The target is a DUF596 domain-containing protein from Gammaproteobacteria. Its binding site is largely helical, with exposed hydrophobic side chains among many charged ones.

Target sequence: MLLCCRDSEEFKEIVEWSQGLAVDALWLSVCKTFSCEGYNDRKRIFLQVLAELILEGRVFLANGDRLKGDVVEQIAAFDSAWPAEQDTDEALFWITKDGVSWVPGGLVWVYKDGTEVWT

Starting antibody Fv: VH: QVQLPESGPRLVKPSETLSLTCSVSGESISSDDYSWTWIRQHPGKGLEWIGNIRSDGTTYYSPSLKTRLTISIDTSKNQFYLRLNSATAADTAVYYCARRSSKYDGRPGGHIGMDVWGQGTTVTVSS VL: DIVMTQSPLSLPVTPGEPASISCRSSQSEDLQNLVHFYDWYLQKPGQSPQLLIYLASRRFSGVPDRFSGSGSGTYFTLKISRVEAEDVGVYYCMQVWKLTYTFGQGTKVEIK

Predicted complex (target, then binder):
């Protein structure tokens, strides 16, 4: 599995494609960039990219308010809530096929000047 | 200055409950930036994590201790607590409380880790 | 069940020389590309532990720049470029994985 974090070209491509956009765009960018990888590998890569963005201060997660807990807790919440592949809606990342919203929080992009883009 | 003195009985009999208090001074325990941690160190051994609690009551426990362990918090007293049921000689250790910071947003001064520790208190489980 | 294995367990040093401590996680190889939730702590004689390094490589405030952390996957290293007498004590690595915190067994650093 490729190291998707830090200075990788894949990480830069994913950020360029998804910057300023919602969490579903981040997922789709991972899926496009790693299209030859299996679903579970793409999930792990997504969580790695998300953790790196939070650690670098480029995003934070919010559900009305900023999510509580540190990056470890927030990634664990995503991992725990993530539905089985057969239950996911291909077009609506946020919702299972049964219409259940599962995502713990949405992305807020943070820029060097302190500007926040709420998605 | 933030300080985290531990207190409680230094001798506990086998099968009884080991109970400790961590008193937080110099800041509010209610901050969303922190979680509050218990760690122990057995005689001549290394550090062992026991569990964490946030001010909203959310807890995370060591799997090895979970069935006997309760961590609780009282924000009005600025204290958090350790309760370990059915104590045995294997629970003899120095017990520390610590602050785990979650002040990370990529800005100067931010970090993630156990950045403030108490002085530790020795608890002996013996008849 | 994660086990963190440190090497060496005892490290006698001469002041002014470099020192290196390694830590290995028993996590599977498919975690080699995970975010590095690793800390390093120092417990000086008679004192409580203190944070040195967090997130595998970031120095905590006030920690001298002679301390550096690095690593990837399940293998992590703490380096002291030039050991000083005040650096003696027991060094612990720690991993956080799925909300479980695991310390290494410690490396005792002492002056020859």
């Amino acid at each position: 599995m490729l190291l998707c974090c830090r200075d990788s070209e894949e990480f830069k491509e994913i950020v360029e494609w998804s910057q300023g956009l919602a969490v579903d765009a981040l997922w789709l960018s991972v899926c496009k960039t790693f299209s030859c990888e299996g679903y579970n590998d793409r999930k792990r890569i997504f969580l790695q990219v998300l953790a790196e963005l939070i650690l670098e201060g480029r995003v934070f997660l919010a559900n009305g308010d900023r999510l509580k807990g540190d990056v470890v807790e927030q990634i664990a919440a995503f991992d725990s809530a993530w539905p089985a592949e057969q239950d996911t809606d291909e077009a609506l990342f946020w919702i299972t096929k049964d219409g259940v919203s599962w995502v713990p929080g949405g992305l807020v992009w943070v820029y060097k000047d302190g500007t926040e883009v709420w998605t | 200055q933030v300080q985290l003195p531990e207190s409680g009985p230094r001798l506990v009999k086998p099968s009884e409950t080991l109970s400790l208090t961590c008193s937080v001074s110099g800041e509010s325990i209610s901050s969303d930036d922190y979680s509050w941690t218990w760690i122990r160190q057995h005689p001549g051994k290394g550090l062992e994590w026991i569990g964490n609690i946030r001010s909203d009551g959310t807890t995370y426990y060591s799997p090895s201790l979970k069935t006997r362990l309760t961590i609780s918090i009282d924000t009005s007293k600025n204290q958090f607590y350790l309760r370990l049921n059915s104590a045995t000689a294997a629970d003899t250790a120095v017990y520390y409380c610590a602050r785990r910071s979650s002040k990370y947003d990529g800005r100067p001064g931010g970090h993630i880790g156990m950045d403030v520790w108490g002085q530790g208190t020795t608890v002996t489980v013996s008849s | 069940d994660i086990v963190m294995t440190q090497s060496p367990l005892s490290l006698p040093v001469t002041p002014g020389e470099p020192a290196s401590i390694s830590c290995r996680s028993s996590q599977s190889e498919d975690l080699q590309n995970l975010v590095h939730f690793y800390d390093w702590y120092l417990q000086k004689p008679g004192q409580s532990p203190q944070l040195l390094i967090y997130l595998a490589s970031r120095r905590f405030s006030g920690v001298p720049d002679r301390f550096s952390g690095s690593g990837s996957g399940t293998y992590f290293t703490l380096k002291i470029s030039r050991v000083e007498a005040e650096d003696v004590g027991v060094y612990y690595c720690m991993q956080v994985w799925k909300l479980t915190y695991t310390f290494g067994q410690g490396t005792k650093v002492e002056i020859k």

Numbering is sequential along each chain rather than by an antibody scheme. Binder residues are always labelled heavy or light, and all others belong to the target. Initially, heavy Arg54 and heavy Arg100 form salt bridges with target Glu73 and Asp70, respectively, while light Phe37, light Val96 and light Leu99 gather around target Val72. Binding was never measured: every structure and outcome here is a computed prediction.

## Candidate 1

The mutations are heavy Arg107Lys/light Leu34Phe. The arginine has no stable contact, and the leucine rests against target Gln48. Predicted affinity is essentially unchanged, so the starting design remains the parent sequence, the one on which further mutations are made. The lysine finds no partner, while the phenylalanine meets Arg44, Leu47 and Ile75, apparently an even trade.

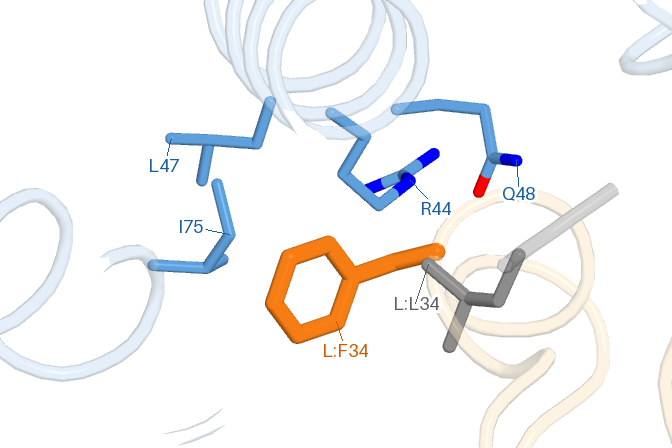
Light Leu34Phe, with the old side chain gray, the new one orange, and target Arg44, Leu47, Gln48 and Ile75 blue. Each close-up shows one of several predicted models, with close polar atoms joined by dashes; the discussion ignores those that don't recur across predictions.

## Candidate 2

Heavy Ser102Ala/light Tyr101Phe removes hydroxyls from a serine touching target Asp70 and a tyrosine without lasting contacts. The modelled interaction holds level, and the parent sequence stays. Although the pose shifts, alanine still touches Asp70 and phenylalanine remains unengaged, suggesting that neither hydroxyl matters much.

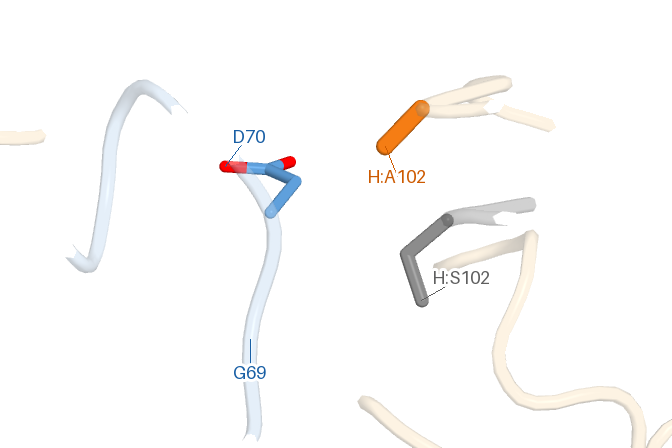
Heavy Ser102Ala beside target Gly69 and Asp70.

## Candidate 3

Heavy Tyr104Trp enlarges a ring lying against target Ile54 and Leu55. The mutation is computed to be neutral and is not kept. Tryptophan covers the same residues, so its extra surface seems to add little, even though the pose shifts and heavy His111 gains a hydrogen bond to Asp70.

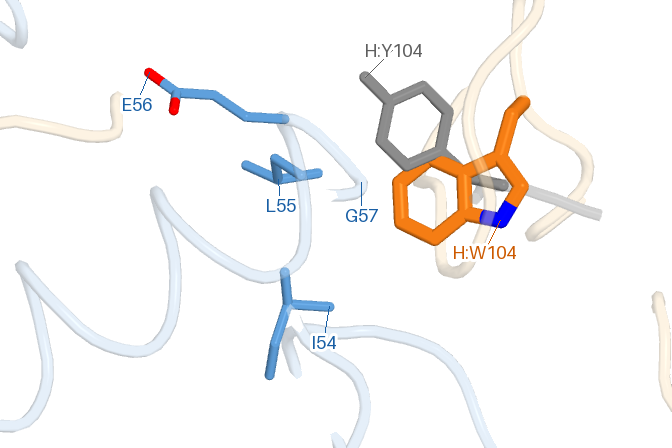
Heavy Tyr104Trp with target Ile54 through Gly57.

## Candidate 4

Light Leu31Arg/light Gln32Phe changes CDR-L1 residues that have no consistent hold on the target. Predicted affinity rises sharply, and this becomes the parent sequence.

In a shifted pose, the arginine forms salt bridges with target Glu37 and Asp41, while the phenylalanine lies against both and Ile45. Elsewhere, heavy Gly110 gains a backbone hydrogen bond to Val71. Complementary charge and newly buried surface probably help, but their shares cannot be separated.

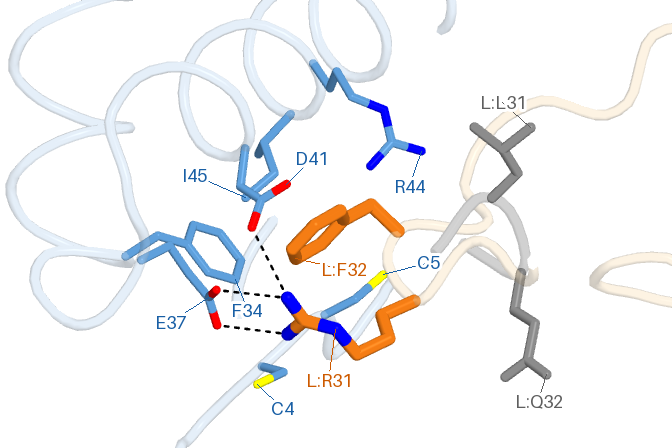
Light Leu31Arg/light Gln32Phe near target Glu37, Asp41 and Ile45, with the old binder overlaid on the new pose.

## Candidate 5

Heavy Gly109Asn adds a side chain in CDR-H3, where glycine hydrogen-bonds to target Val71, backbone to backbone. The modelled interaction gets stronger, and the mutation is carried forward.

Asparagine keeps that bond, adds hydrogen bonds to Arg66 and the backbone of Leu67 and Gly69, and touches Gln74. Its short amide can both donate and accept hydrogen bonds, which likely suits this loop's exposed polar groups.

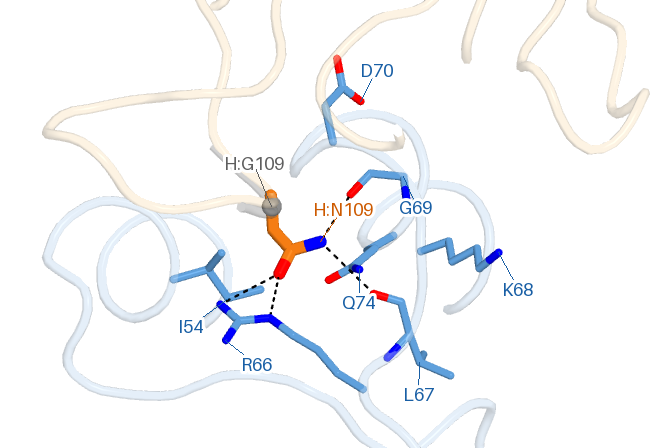
Heavy Gly109Asn with target Arg66, Leu67, Gly69 and Gln74.

## Candidate 6

Heavy Asn109Ile/light Arg31Asn replaces the loop-binding amide and the arginine paired with target Glu37 and Asp41. Predicted affinity falls steeply. Isoleucine touches Ile54 instead of the loop, and the new asparagine only grazes Arg44. Losing hydrogen bonds and salt bridges together is the likely cause.

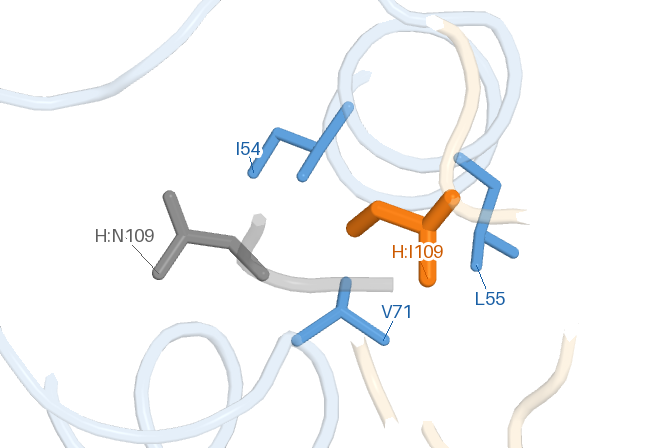
Heavy Asn109Ile near target Ile54, Leu55 and Val71, with the old binder overlaid.

## Candidate 7

In heavy Gly110Lys/light Arg58Ser, the original glycine bonds to the backbone of target Val71, and the arginine sits near the similarly charged Arg6. The pair is computed to be highly unfavorable. Neither replacement engages the target, and heavy Arg107 loses its hydrogen bonds to the backbone of Leu55 and Glu56. Lysine may not fit where glycine did, outweighing any relief from repulsion.

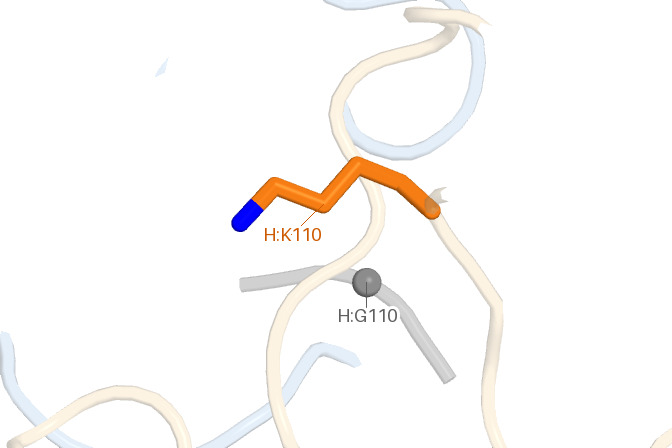
Heavy Gly110Lys, old binder overlaid, with no target residue close enough to draw.

## Candidate 8

Heavy Tyr104Val/light Arg58Trp alters the ring on target Leu55 and the arginine near Arg6. The modelled interaction gets much weaker. Valine still reaches Leu55 and tryptophan leans on Arg6, but the pose moves and heavy Arg107 lets go of Leu55, Glu56 and Gly57. That indirect loss may explain the result, and either mutation could be responsible.

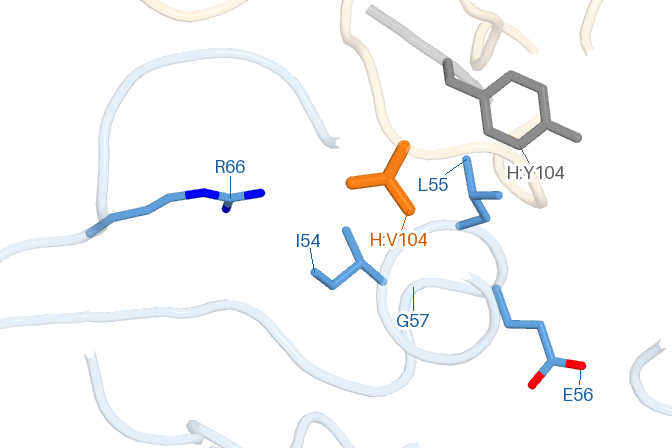
Heavy Tyr104Val with target Ile54 through Gly57 and Arg66.

## Candidate 9

Heavy Asp32Tyr/heavy Pro108Tyr replaces an aspartate salt-bridged to target Lys68 and a proline resting on Arg66. Predicted affinity falls. The tyrosines touch the same partners, but the salt bridge disappears and heavy Asn109 loses its bonds to Leu67 and Val71. Proline's rigidity may help position that neighboring asparagine.

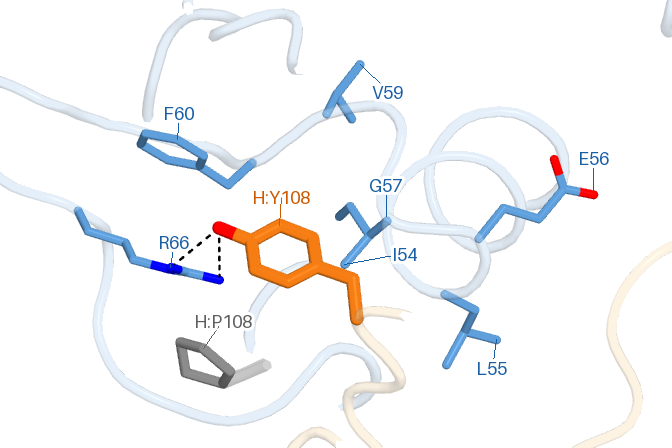
Heavy Pro108Tyr near target Leu55, Phe60 and Arg66, with the old binder overlaid.

## Candidate 10

Light Leu34Gln/light Val35Gln makes two hydrophobic residues polar. In the parent sequence, the leucine nestles among target Leu3, Cys5, Phe11, Gln48, Val49 and Glu52, while the valine meets Ala51, Glu52 and Leu55. Both hydrogen-bond to Gln48 through their backbones.

The change is computed to be unfavorable. Of those contacts, only the backbone bond from light Gln34 survives, suggesting that this surface prefers nonpolar side chains.

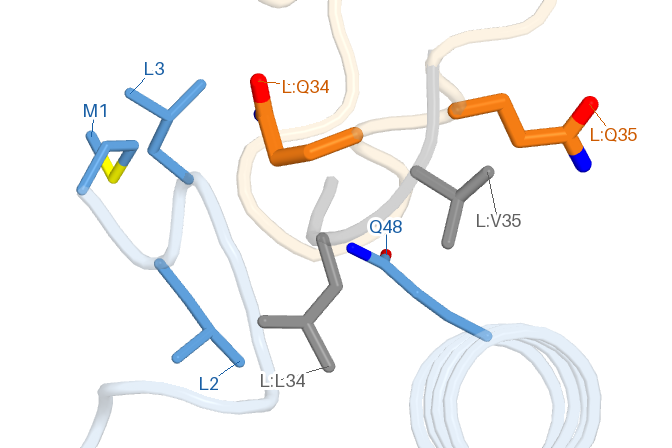
Light Leu34Gln/light Val35Gln near target Met1, Leu2, Leu3 and Gln48, with the old binder overlaid.

## Candidate 11

Light Arg31Glu/light Leu34Gly reverses the charge facing target Glu37 and Asp41 and removes the side chain reaching Phe11 and Val49. The modelled interaction weakens. Glutamate has no stable partner, glycine keeps only the backbone bond to Gln48, and light Phe32 leaves both acidic residues. Charge repulsion and lost packing plausibly contribute.

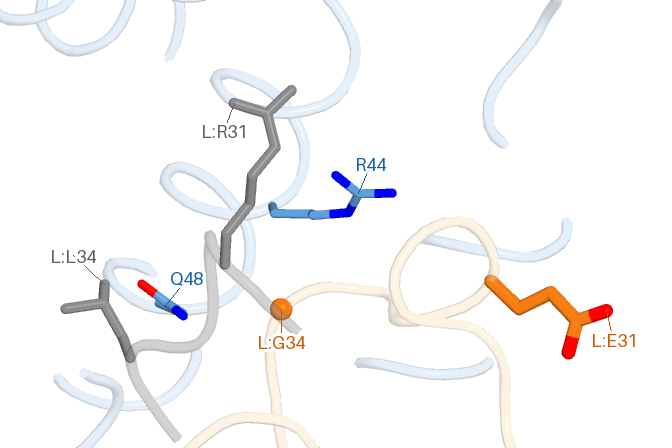
Light Arg31Glu/light Leu34Gly near target Arg44 and Gln48, with the old binder overlaid.

## Candidate 12

Heavy Asn109Leu/light Arg58Tyr exchanges the amide bound to the target's Arg66 loop and the arginine beside Arg6. There is a large fall in predicted affinity. Tyrosine touches Leu2 and hydrogen-bonds to Arg6, but in the shifted pose the leucine is disengaged and heavy Arg107 loses its grip. Though similar to asparagine in size, leucine cannot supply its side-chain hydrogen bonds, which probably matters here.

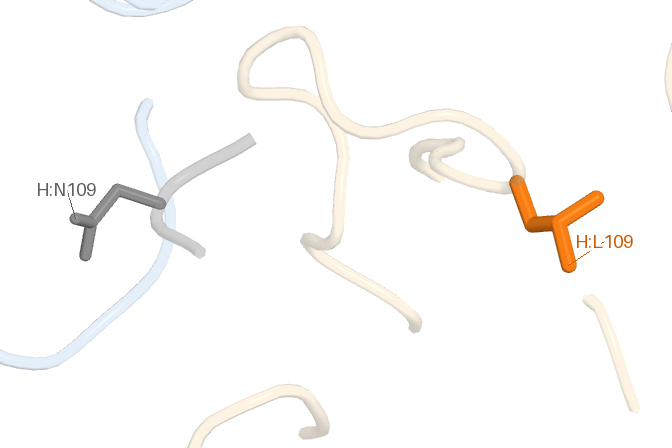
Heavy Asn109Leu, old binder overlaid, with no target residue within drawing range.

## Candidate 13

Heavy Asn109Ser/light Leu34Lys shortens the residue bound to the Arg66 loop and puts a charge where leucine meets target Phe11 and Val49. This combination is computed to be strongly unfavorable. Serine bonds to Val71 and Gln74 but misses Arg66, Leu67 and Gly69, while lysine retains only Leu3 and the bond to Gln48. Serine may be too short, and lysine too polar.

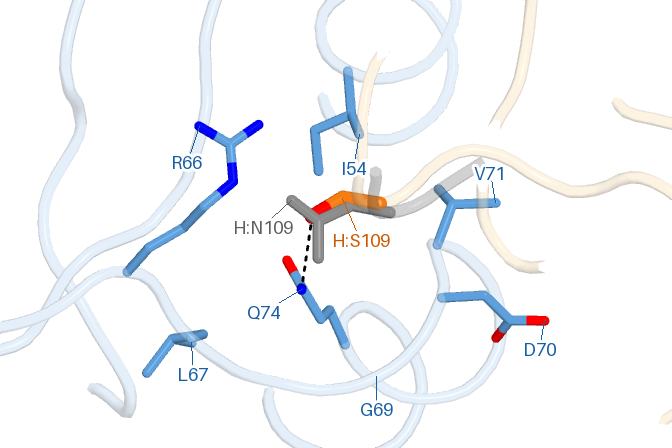
Heavy Asn109Ser with target Arg66, Leu67, Gly69, Val71 and Gln74.

## Candidate 14

Heavy Gly110Gln changes only the glycine bonded to the backbone of target Val71. Predicted affinity drops sharply. The pose shifts, glutamine makes no lasting contact, and contacts elsewhere with Lys68, Glu73 and Leu55 are lost. As with lysine here, a long side chain seems to prevent the backbone's close approach.

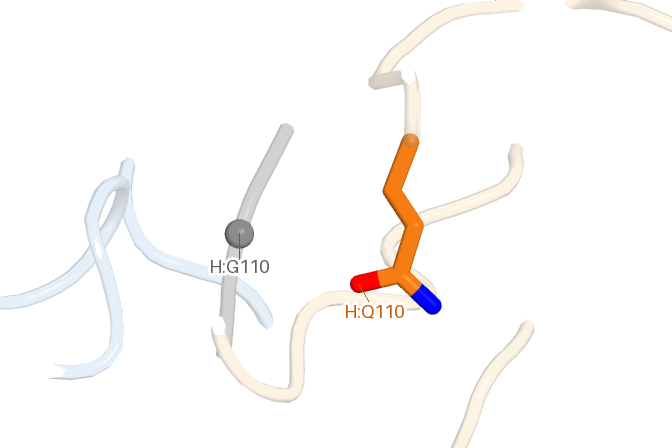
Heavy Gly110Gln, old binder overlaid, with no target residue near enough to show.

## Candidate 15

Heavy His111Tyr/light Asn33Ile replaces residues lying against target Val72 and Gln48, respectively. The modelled interaction strengthens, making this the parent sequence. Tyrosine stays on Val72, while isoleucine merely brushes Leu3, Cys4 and Gln48. These contacts do not clearly explain the gain or show which mutation provides it.

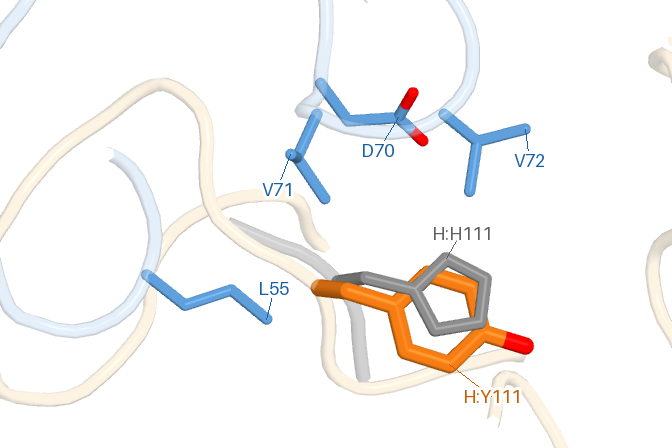
Heavy His111Tyr with target Leu55, Asp70, Val71 and Val72.

## Candidate 16

Heavy Asn109Gly/light Phe32Gln restores two starting residues, removing the amide at the Arg66 loop and the ring against target Phe34, Glu37, Asp41 and Ile45. Predicted affinity falls a long way, so the parent sequence stands. Glycine keeps only the Val71 backbone bond, and glutamine just skims Arg44. The lost hydrogen bonds and aromatic packing probably both count.

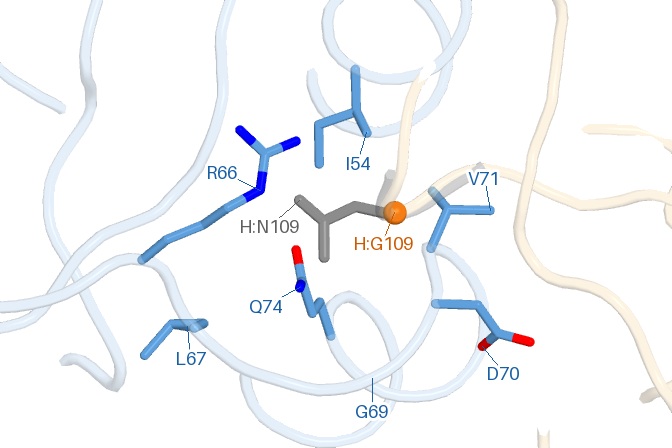
Heavy Asn109Gly with target Arg66, Leu67, Gly69, Val71 and Gln74.

## The resulting design

Candidate 15 is the best overall, with predicted affinity far above the start. It carries heavy Gly109Asn/heavy His111Tyr and light Leu31Arg/light Gln32Phe/light Asn33Ile.

Final sequence: VH: QVQLPESGPRLVKPSETLSLTCSVSGESISSDDYSWTWIRQHPGKGLEWIGNIRSDGTTYYSPSLKTRLTISIDTSKNQFYLRLNSATAADTAVYYCARRSSKYDGRPNGYIGMDVWGQGTTVTVSS VL: DIVMTQSPLSLPVTPGEPASISCRSSQSEDRFILVHFYDWYLQKPGQSPQLLIYLASRRFSGVPDRFSGSGSGTYFTLKISRVEAEDVGVYYCMQVWKLTYTFGQGTKVEIK

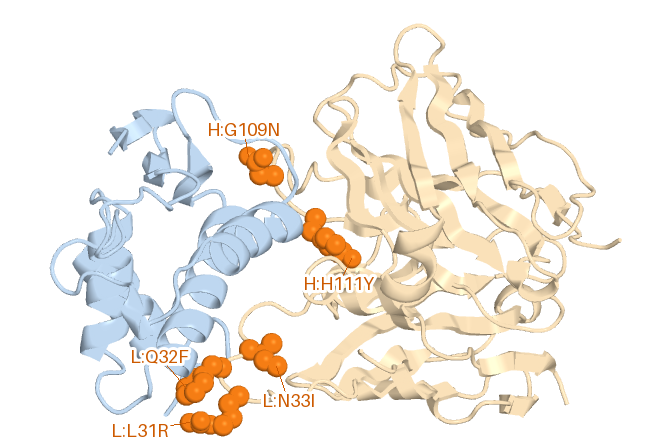
The final complex, with the target pale blue, the binder pale orange and side chains that differ from the start as orange spheres.

In CDR-H3, the predictions favor a close, hydrogen-bonded fit to the target stretch from Arg66 to Val71. Heavy Asn109 supplies the amide, and heavy Gly110 apparently allows the close approach. These are the best-supported preferences, because each position was also mutated alone. Nearby, heavy Arg107 holds the backbone of Leu55 and Glu56, and heavy Tyr111 joins the light chain's hydrophobic residues around Val72.

In CDR-L1, they favor a positive charge at light 31 facing Glu37, an aromatic ring at light 32 against Phe34 and Ile45, and nonpolar side chains at light 34 and light 35. Salt bridges from heavy Asp32 to Lys68, heavy Arg54 to Glu73 and heavy Arg100 to Asp70 extend the modelled interface.

The predictions argue against long side chains at heavy 110. With less certainty, since the mutations came in pairs, they also disfavor hydrophobic or smaller replacements at heavy 109, losing the positive charge at light 31, and polar residues or glycine at light 34.